# Reading a minibinder's interface with an archaeal RNA-binding protein

The starting design is an 80-residue minibinder that lies against the strands of an RNA-binding protein from Methanobacteriales.

Target sequence: MCESTVYNTQGTKLMDDVIHIKINGEKIEMLDILNQGMTVEGKIVELDLEKHSIFIKLKINDQLKKKNIPLIS

Starting design: DVNSYEAIYGRFEDGNLIAYTKNDPIIIPLKEYPGGIEIELAASERPGYGKAIVTLTSEDGETKTVTIYYPSEKAAKKHQ

Predicted complex (target, then binder):
Amino acid sequence: MCESTVYNTQGTKLMDDVIHIKINGEKIEMLDILNQGMTVEGKIVELDLEKHSIFIKLKINDQLKKKNIPLIS
Amino acid sequence: DVNSYEAIYGRFEDGNLIAYTKNDPIIIPLKEYPGGIEIELAASERPGYGKAIVTLTSEDGETKTVTIYYPSEKAAKKHQ
């Protein structure tokens, strides 16, 4: 499989099984294999696809981000 | 207009997406695409590889797609 895990720069996992990332300026929208989404503000600093790892430096408001938002089904 | 590459390793560095091929690295300067960047991680038909479909949107809204095949630990666990 080709999905990746997204971490912050401190090594904290933000989202598992990510298959889609949209970047507009400092807005980063992510979707996983279950079509669940998460949006953060920051910049991608490393994308190590071989190791299925993506690293984002969160903006100054990056303390405790929600990992999962209830599905809108 | 061939935008398909095999990369051994890729990363973002200093606002660039760098794909390390067996030849010269492919450098994609992200700030040249202010319309946005989409990365889709998709299944590859090639055993041992995943693929990243990178869509780059220019200032005038035109898109360019770069497909990067990369070795994948998950795919490599399969016996080819």

All structures and binding outcomes here come from computation, and none has been measured.

Binder Ile37, Ile39 and Leu41 pair backbone to backbone with target Ile23, Ile21 and Ile19. On the binder's second strand, Tyr9 hydrogen-bonds to target Glu46, and Phe12 rests against target Ile44 and Leu47. Binder Tyr70, Ser72 and Lys74 meet the target's N-terminus, Leu49 and His52.

Each candidate is made from, and compared with, the best design so far, called the template.

## 1. E73Y

Q: Would ordering E73Y give me a better binder?

A: No, it is predicted to be equivalent. In the binder's helix, Glu73 only grazes target His52. Tyrosine settles against that histidine, and binder Phe12 gains a backbone hydrogen bond to target Val45, without evident benefit. The starting design remains the template.

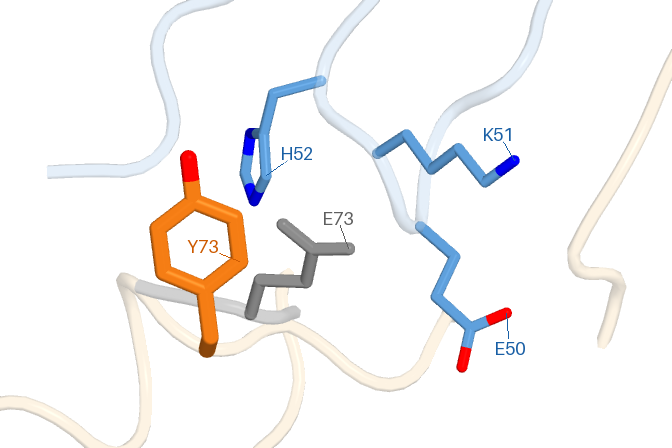
E73Y beside target Glu50, Lys51 and His52, with the old side chain gray, the new one orange and target residues blue. Dashes in these pictures mark polar contacts in a single prediction; a bond that most other predictions lack is treated as absent in the text.

## 2. K74L

Q: How does K74L bind compared with the template?

A: In the model, it binds just as well. Binder Lys74, also helical, forms a salt bridge with target Glu3 and leans on His52. Leucine merely brushes target Met1 and His52, so the bridge seems dispensable.

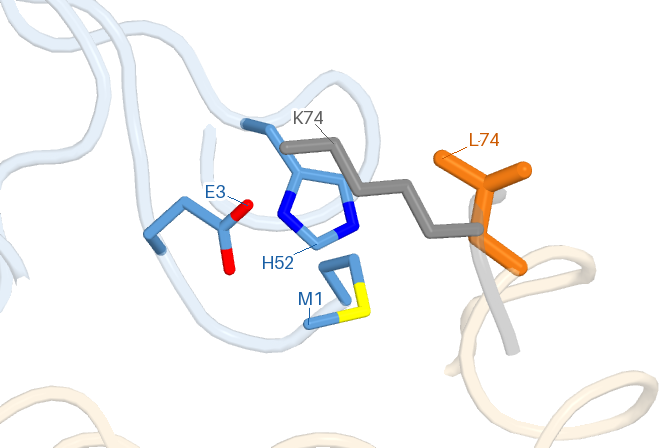
K74L with target Met1, Glu3 and His52.

## 3. Y70A/K74E

Q: True or false: Y70A/K74E weakens binding?

A: False; predicted binding barely shifts. On the binder's seventh strand, Ala70 loses tyrosine's hydrogen bond to the target Cys2 backbone but still touches Leu49. Binder Glu74 finds no lasting partner, and Ser72 releases target His52. A new contact between binder Ala52 and target Leu49 may compensate.

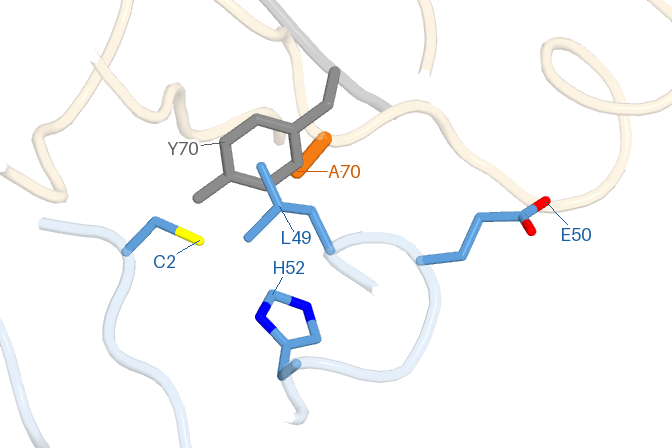
Y70A with target Cys2, Leu49, Glu50 and His52.

## 4. I37V

Q: I37V and the template bind about equally: true or false?

A: True, as modelled. Valine is a carbon shorter, yet keeps both the backbone pairing and the side-chain contact with target Ile23.

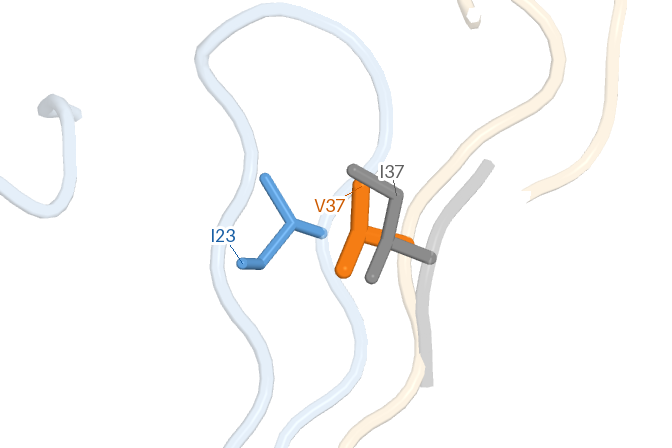
I37V against target Ile23.

## 5. I37L

Q: Should I prioritize I37L?

A: There is no particular reason to; expected binding is unchanged. Leucine holds target Ile23 as isoleucine does, while binder Ile39 and Pro71 gain contacts with target Leu47 and Glu50. Any of these branched aliphatic residues appears adequate here.

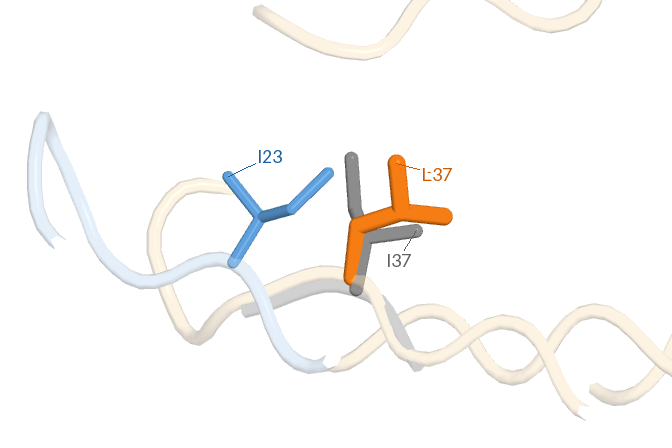
I37L against target Ile23.

## 6. F12Y

Q: Would F12Y give me a better binder than I have now?

A: No, the prediction is an equivalent one. The ring stays on target Ile44, trades Leu47 for Lys43 and Val45, and its backbone bonds to Val45. Binder Leu17 takes over the contact with target Leu47, which may even out the exchange.

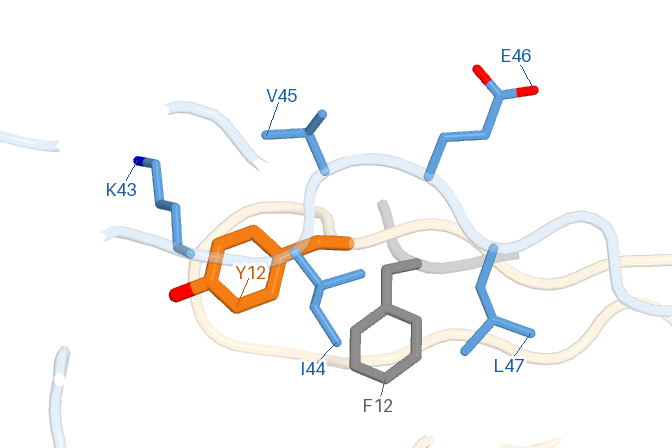
F12Y with target Lys43 through Leu47.

## 7. I39W

Q: How does I39W compare with the template?

A: It is predicted to bind more weakly. Tryptophan retains the backbone bond to target Ile21 and adds side-chain contacts with Ile21 and Leu47, but binder Phe12 loses touch with that leucine. The bulky ring probably crowds its neighbours.

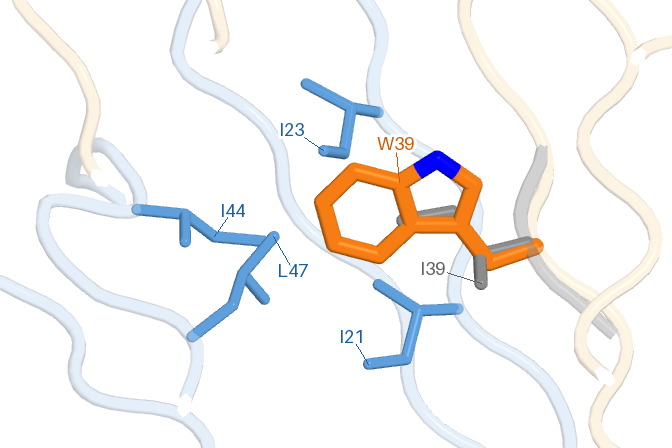
I39W among target Ile21, Ile23, Ile44 and Leu47.

## 8. I68L

Q: True or false: I68L weakens binding?

A: False, computed binding strengthens. Ile68, on the binder's seventh strand, has no consistent target contact, whereas leucine reaches target Leu49, as does binder Ala52. Binder Ile8 and Phe12 gain backbone bonds to target Glu50 and Val45. Moving the side chain's branch outward may improve the hydrophobic fit and help seat the second strand. This candidate becomes the template.

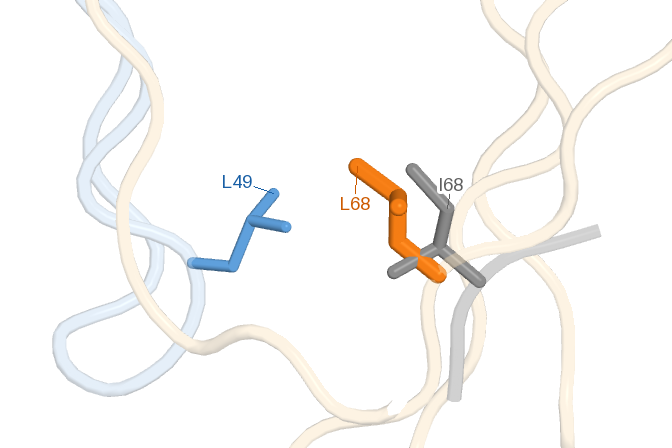
I68L beside target Leu49.

## 9. K74R

Q: K74R and the template bind about equally: true or false?

A: True, by prediction. Arginine preserves lysine's charge, its salt bridge and hydrogen bond to target Glu3, and its contact with His52. It also reaches target Met1, while binder Tyr70 slips off target His52.

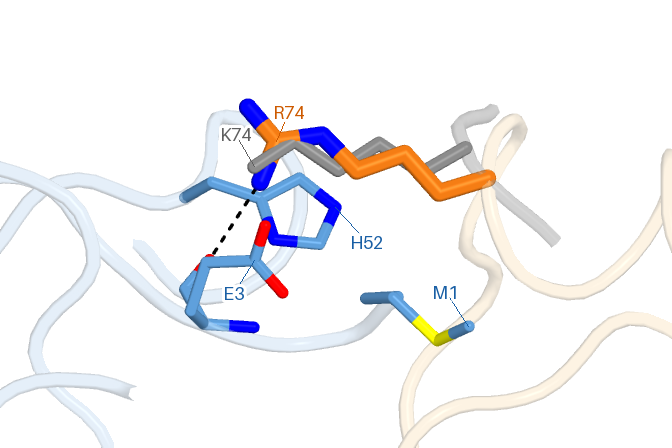
K74R with target Met1, Glu3 and His52.

## 10. R11L

Q: Should I prioritize R11L?

A: No; predicted binding falls sharply. Binder Arg11 only skims target Val45, and leucine makes no stable contact. Yet the pose shifts: binder Ile8 loses its backbone bonds to target Leu49 and Glu50, which binder Pro71 now touches, and Tyr9 releases target Glu46. Arginine's direct contacts do not explain so large a drop, though its charge may suit this acidic stretch of the target.

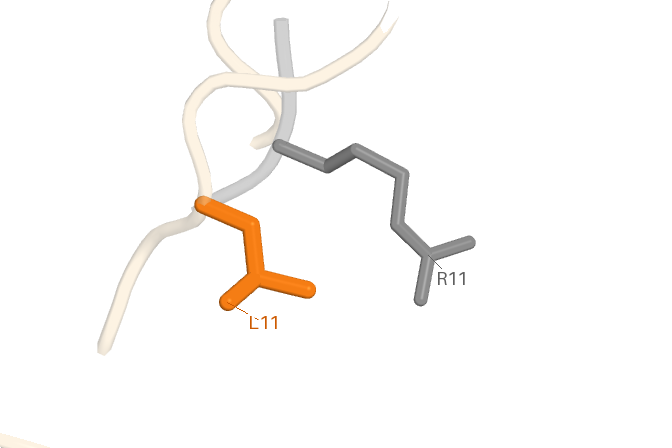
R11L, with the old binder laid onto the new pose and no target residue near enough to draw.

## 11. Y9F/K74A

Q: Would ordering Y9F/K74A give me a better binder?

A: No, a worse one is predicted. Binder Tyr9 contacts target Glu46 and Asp48, and Lys74 holds target Glu3 and His52; neither replacement keeps a steady partner. Backbone bonds from binder Ile8 and Gly10 to target Leu49, Glu50 and Leu47 vanish, while binder Pro71 moves against target Leu49 and Glu50. The second strand seems to loosen, but neither mutation can be blamed alone.

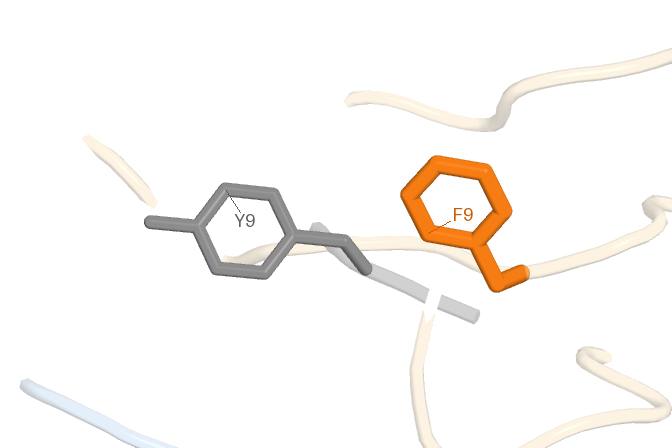
Y9F, with the old binder laid onto the new pose and no target residue near enough to draw.

## 12. L41E

Q: How does L41E bind compared with the template?

A: More weakly, in the model. Glutamate keeps leucine's backbone bond and contact with target Ile19 but swaps Ser4 for Cys2. Binder Ala52 leaves target Leu49, and binder Ile8 loses its bond to target Glu50. A charge is probably costly in this largely nonpolar spot.

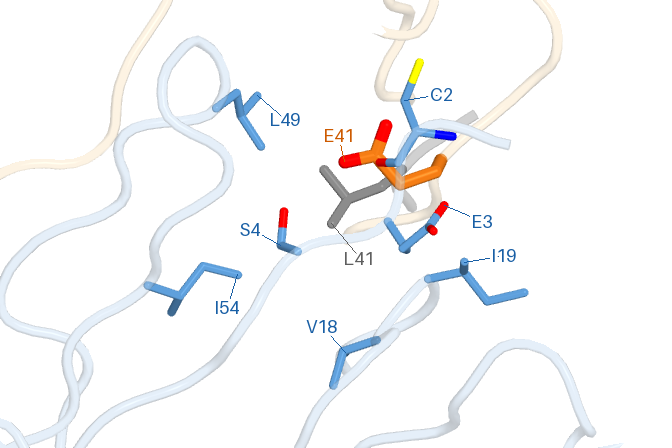
L41E with target residues including Cys2, Ser4, Ile19 and Leu49.

## 13. Y9D

Q: True or false: Y9D weakens binding?

A: True, it is predicted to weaken. Aspartate gives up tyrosine's contacts with target Glu46 and Asp48 and sits near the like-charged Glu50. Binder Ile8 and Gly10 lose their backbone pairing, plausibly through both repulsion and the missing ring.

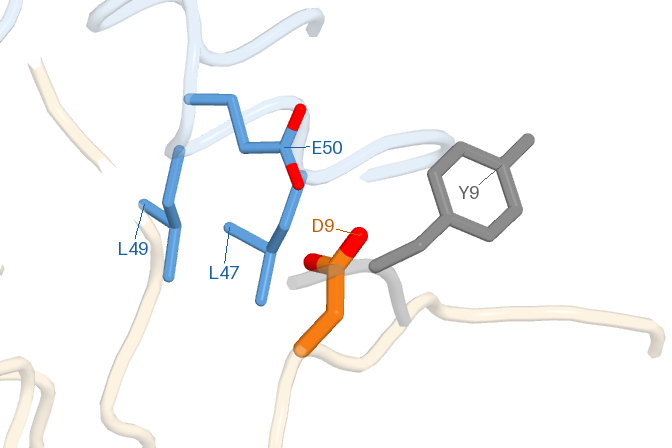
Y9D with target Leu47, Leu49 and Glu50, the old binder laid onto the new pose.

## 14. G36F/E38N

Q: G36F/E38N and the template bind about equally: true or false?

A: True, as computed. On the binder's fifth strand, Phe36 lies against target Asn24, which glycine hardly reaches, and Asn38 exchanges glutamate's contact with target Lys22 for a hydrogen bond to His20. Binder Gly35 loses its bond to target Asn24, so gains and losses may cancel.

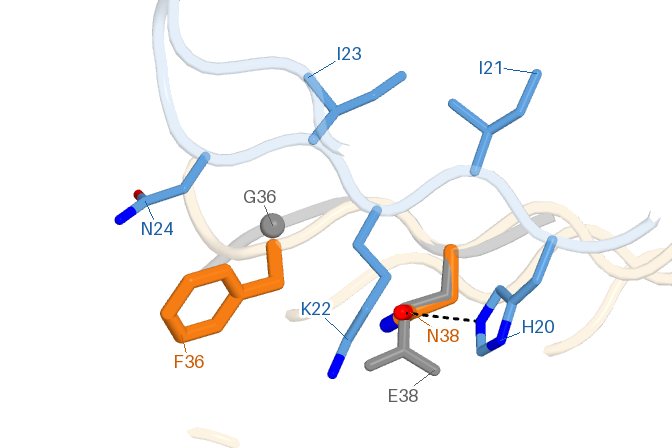
G36F/E38N along target His20 through Asn24.

## 15. G10A

Q: Should I prioritize G10A?

A: Yes; predicted binding rises. Alanine keeps glycine's backbone bond to target Leu47 and sets a methyl group against that leucine. It likely fills a small gap, and may also steady the binder's second strand. G10A joins I68L in the template.

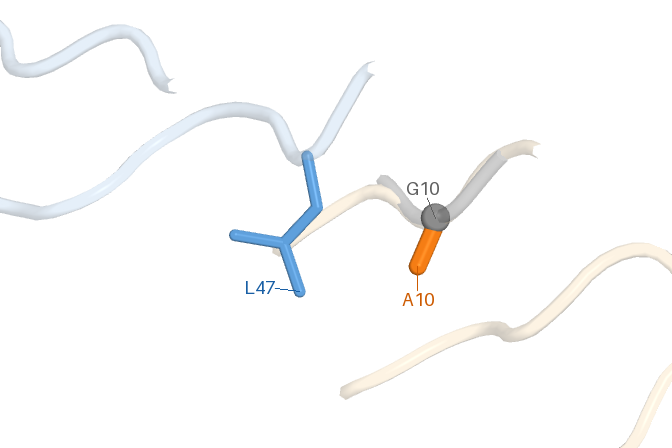
G10A beside target Leu47.

## 16. Y70R

Q: Would Y70R give me a better binder than I have now?

A: No, it is expected to be worse. Arginine keeps tyrosine's contacts with target Leu49 and His52 and hydrogen-bonds to the histidine. However, binder Ser72 and Lys74 both lose target His52, and the Lys74 bridge to target Glu3 breaks, although binder Arg11 gains one to target Glu46. Similar losses are tolerated in candidate 3, so the cost may lie in placing a charge beside target Leu49.

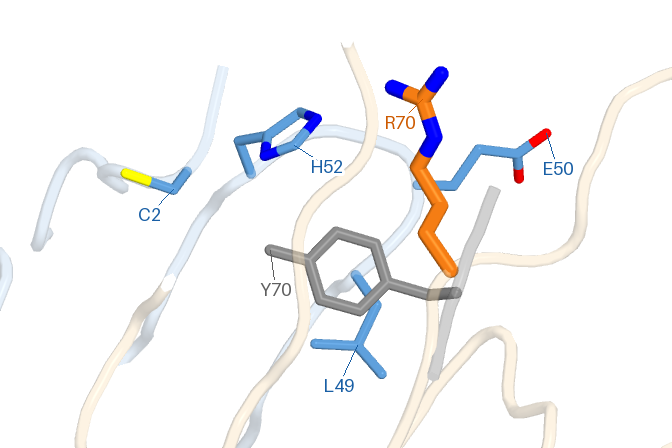
Y70R with target Cys2, Leu49, Glu50 and His52.

## 17. G36M/A43E

Q: How does G36M/A43E compare with the template?

A: Its modelled binding is about the same. Both original residues scarcely meet the target. Binder Met36 now lies across target Lys22 and Asn24, and Glu43, in a binder loop, touches target Met1 and bonds to its backbone. These contacts may be too exposed to matter.

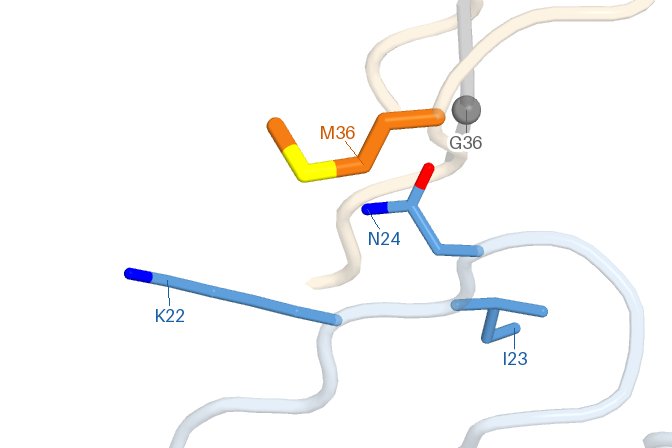
G36M with target Lys22, Ile23 and Asn24.

## 18. E38D

Q: True or false: E38D weakens binding?

A: False; the prediction hardly moves. In this template, binder Glu38 hydrogen-bonds to target His20. The shorter aspartate only grazes target His20, Ile21 and Lys22, suggesting that the bond contributes little.

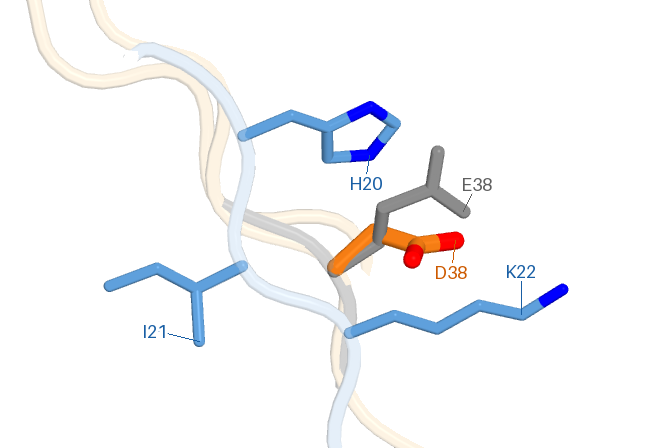
E38D with target His20, Ile21 and Lys22.

## 19. I8G/Y9F

Q: I8G/Y9F and the template bind about equally: true or false?

A: False; the candidate is predicted to bind better. In the binder loop before the second strand, Gly8 keeps the backbone bond to target Leu49 and replaces isoleucine's side-chain contact with Glu50 by a backbone bond. Binder Phe9 loses the hydrogen bond to target Glu46 but stays against Glu46 and Asp48. Binder Arg11 now bridges to target Glu46, and binder Tyr70 and Pro71 meet target Glu50.

Glycine's flexibility may let the loop settle, though neither mutation is tested alone. Y9F also appears in candidate 11, so its surroundings seem to matter. Both mutations are carried forward.

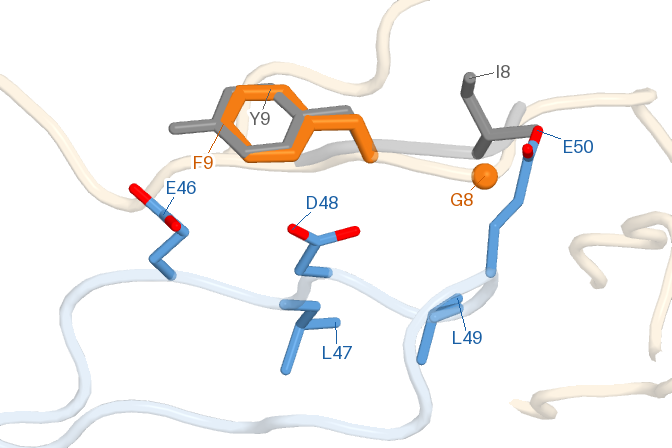
I8G/Y9F along target Glu46 through Glu50.

## What this target wants

The best design overall is candidate 19, which carries I8G/Y9F/G10A/I68L and is predicted to bind far better than the start, with a confidently modelled interface.

Final design: DVNSYEAGFARFEDGNLIAYTKNDPIIIPLKEYPGGIEIELAASERPGYGKAIVTLTSEDGETKTVTLYYPSEKAAKKHQ

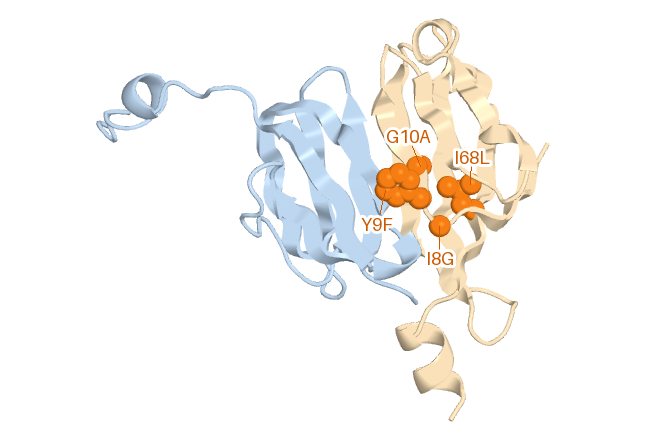
The final complex, with the target pale blue, the binder pale orange and side chains that differ from the start as orange spheres.

The predictions favor backbone pairing along two target edges: binder positions 37, 39 and 41 with target Ile23 to Ile19, and positions 8, 10 and 12 with target Glu50 to Val45. Between them, they favor well-fitted nonpolar side chains, with binder Ala10, Phe12 and Ile39 around target Leu47, and binder Ala52, Leu68 and Tyr70 around target Leu49. Position 37 accepts isoleucine, valine or leucine, and position 12 accepts tyrosine. Facing the acidic target Glu46, Asp48 and Glu50, the preferred combination is glycine at 8, an aromatic ring at 9 and arginine at 11.

Binder positions 36, 38, 43, 73 and 74 tolerate several changes with no predicted gain. The predictions disfavor tryptophan at 39, an acid at 9 or 41, arginine at 70, the Y9F/K74A pair and, most strongly, leucine in place of Arg11.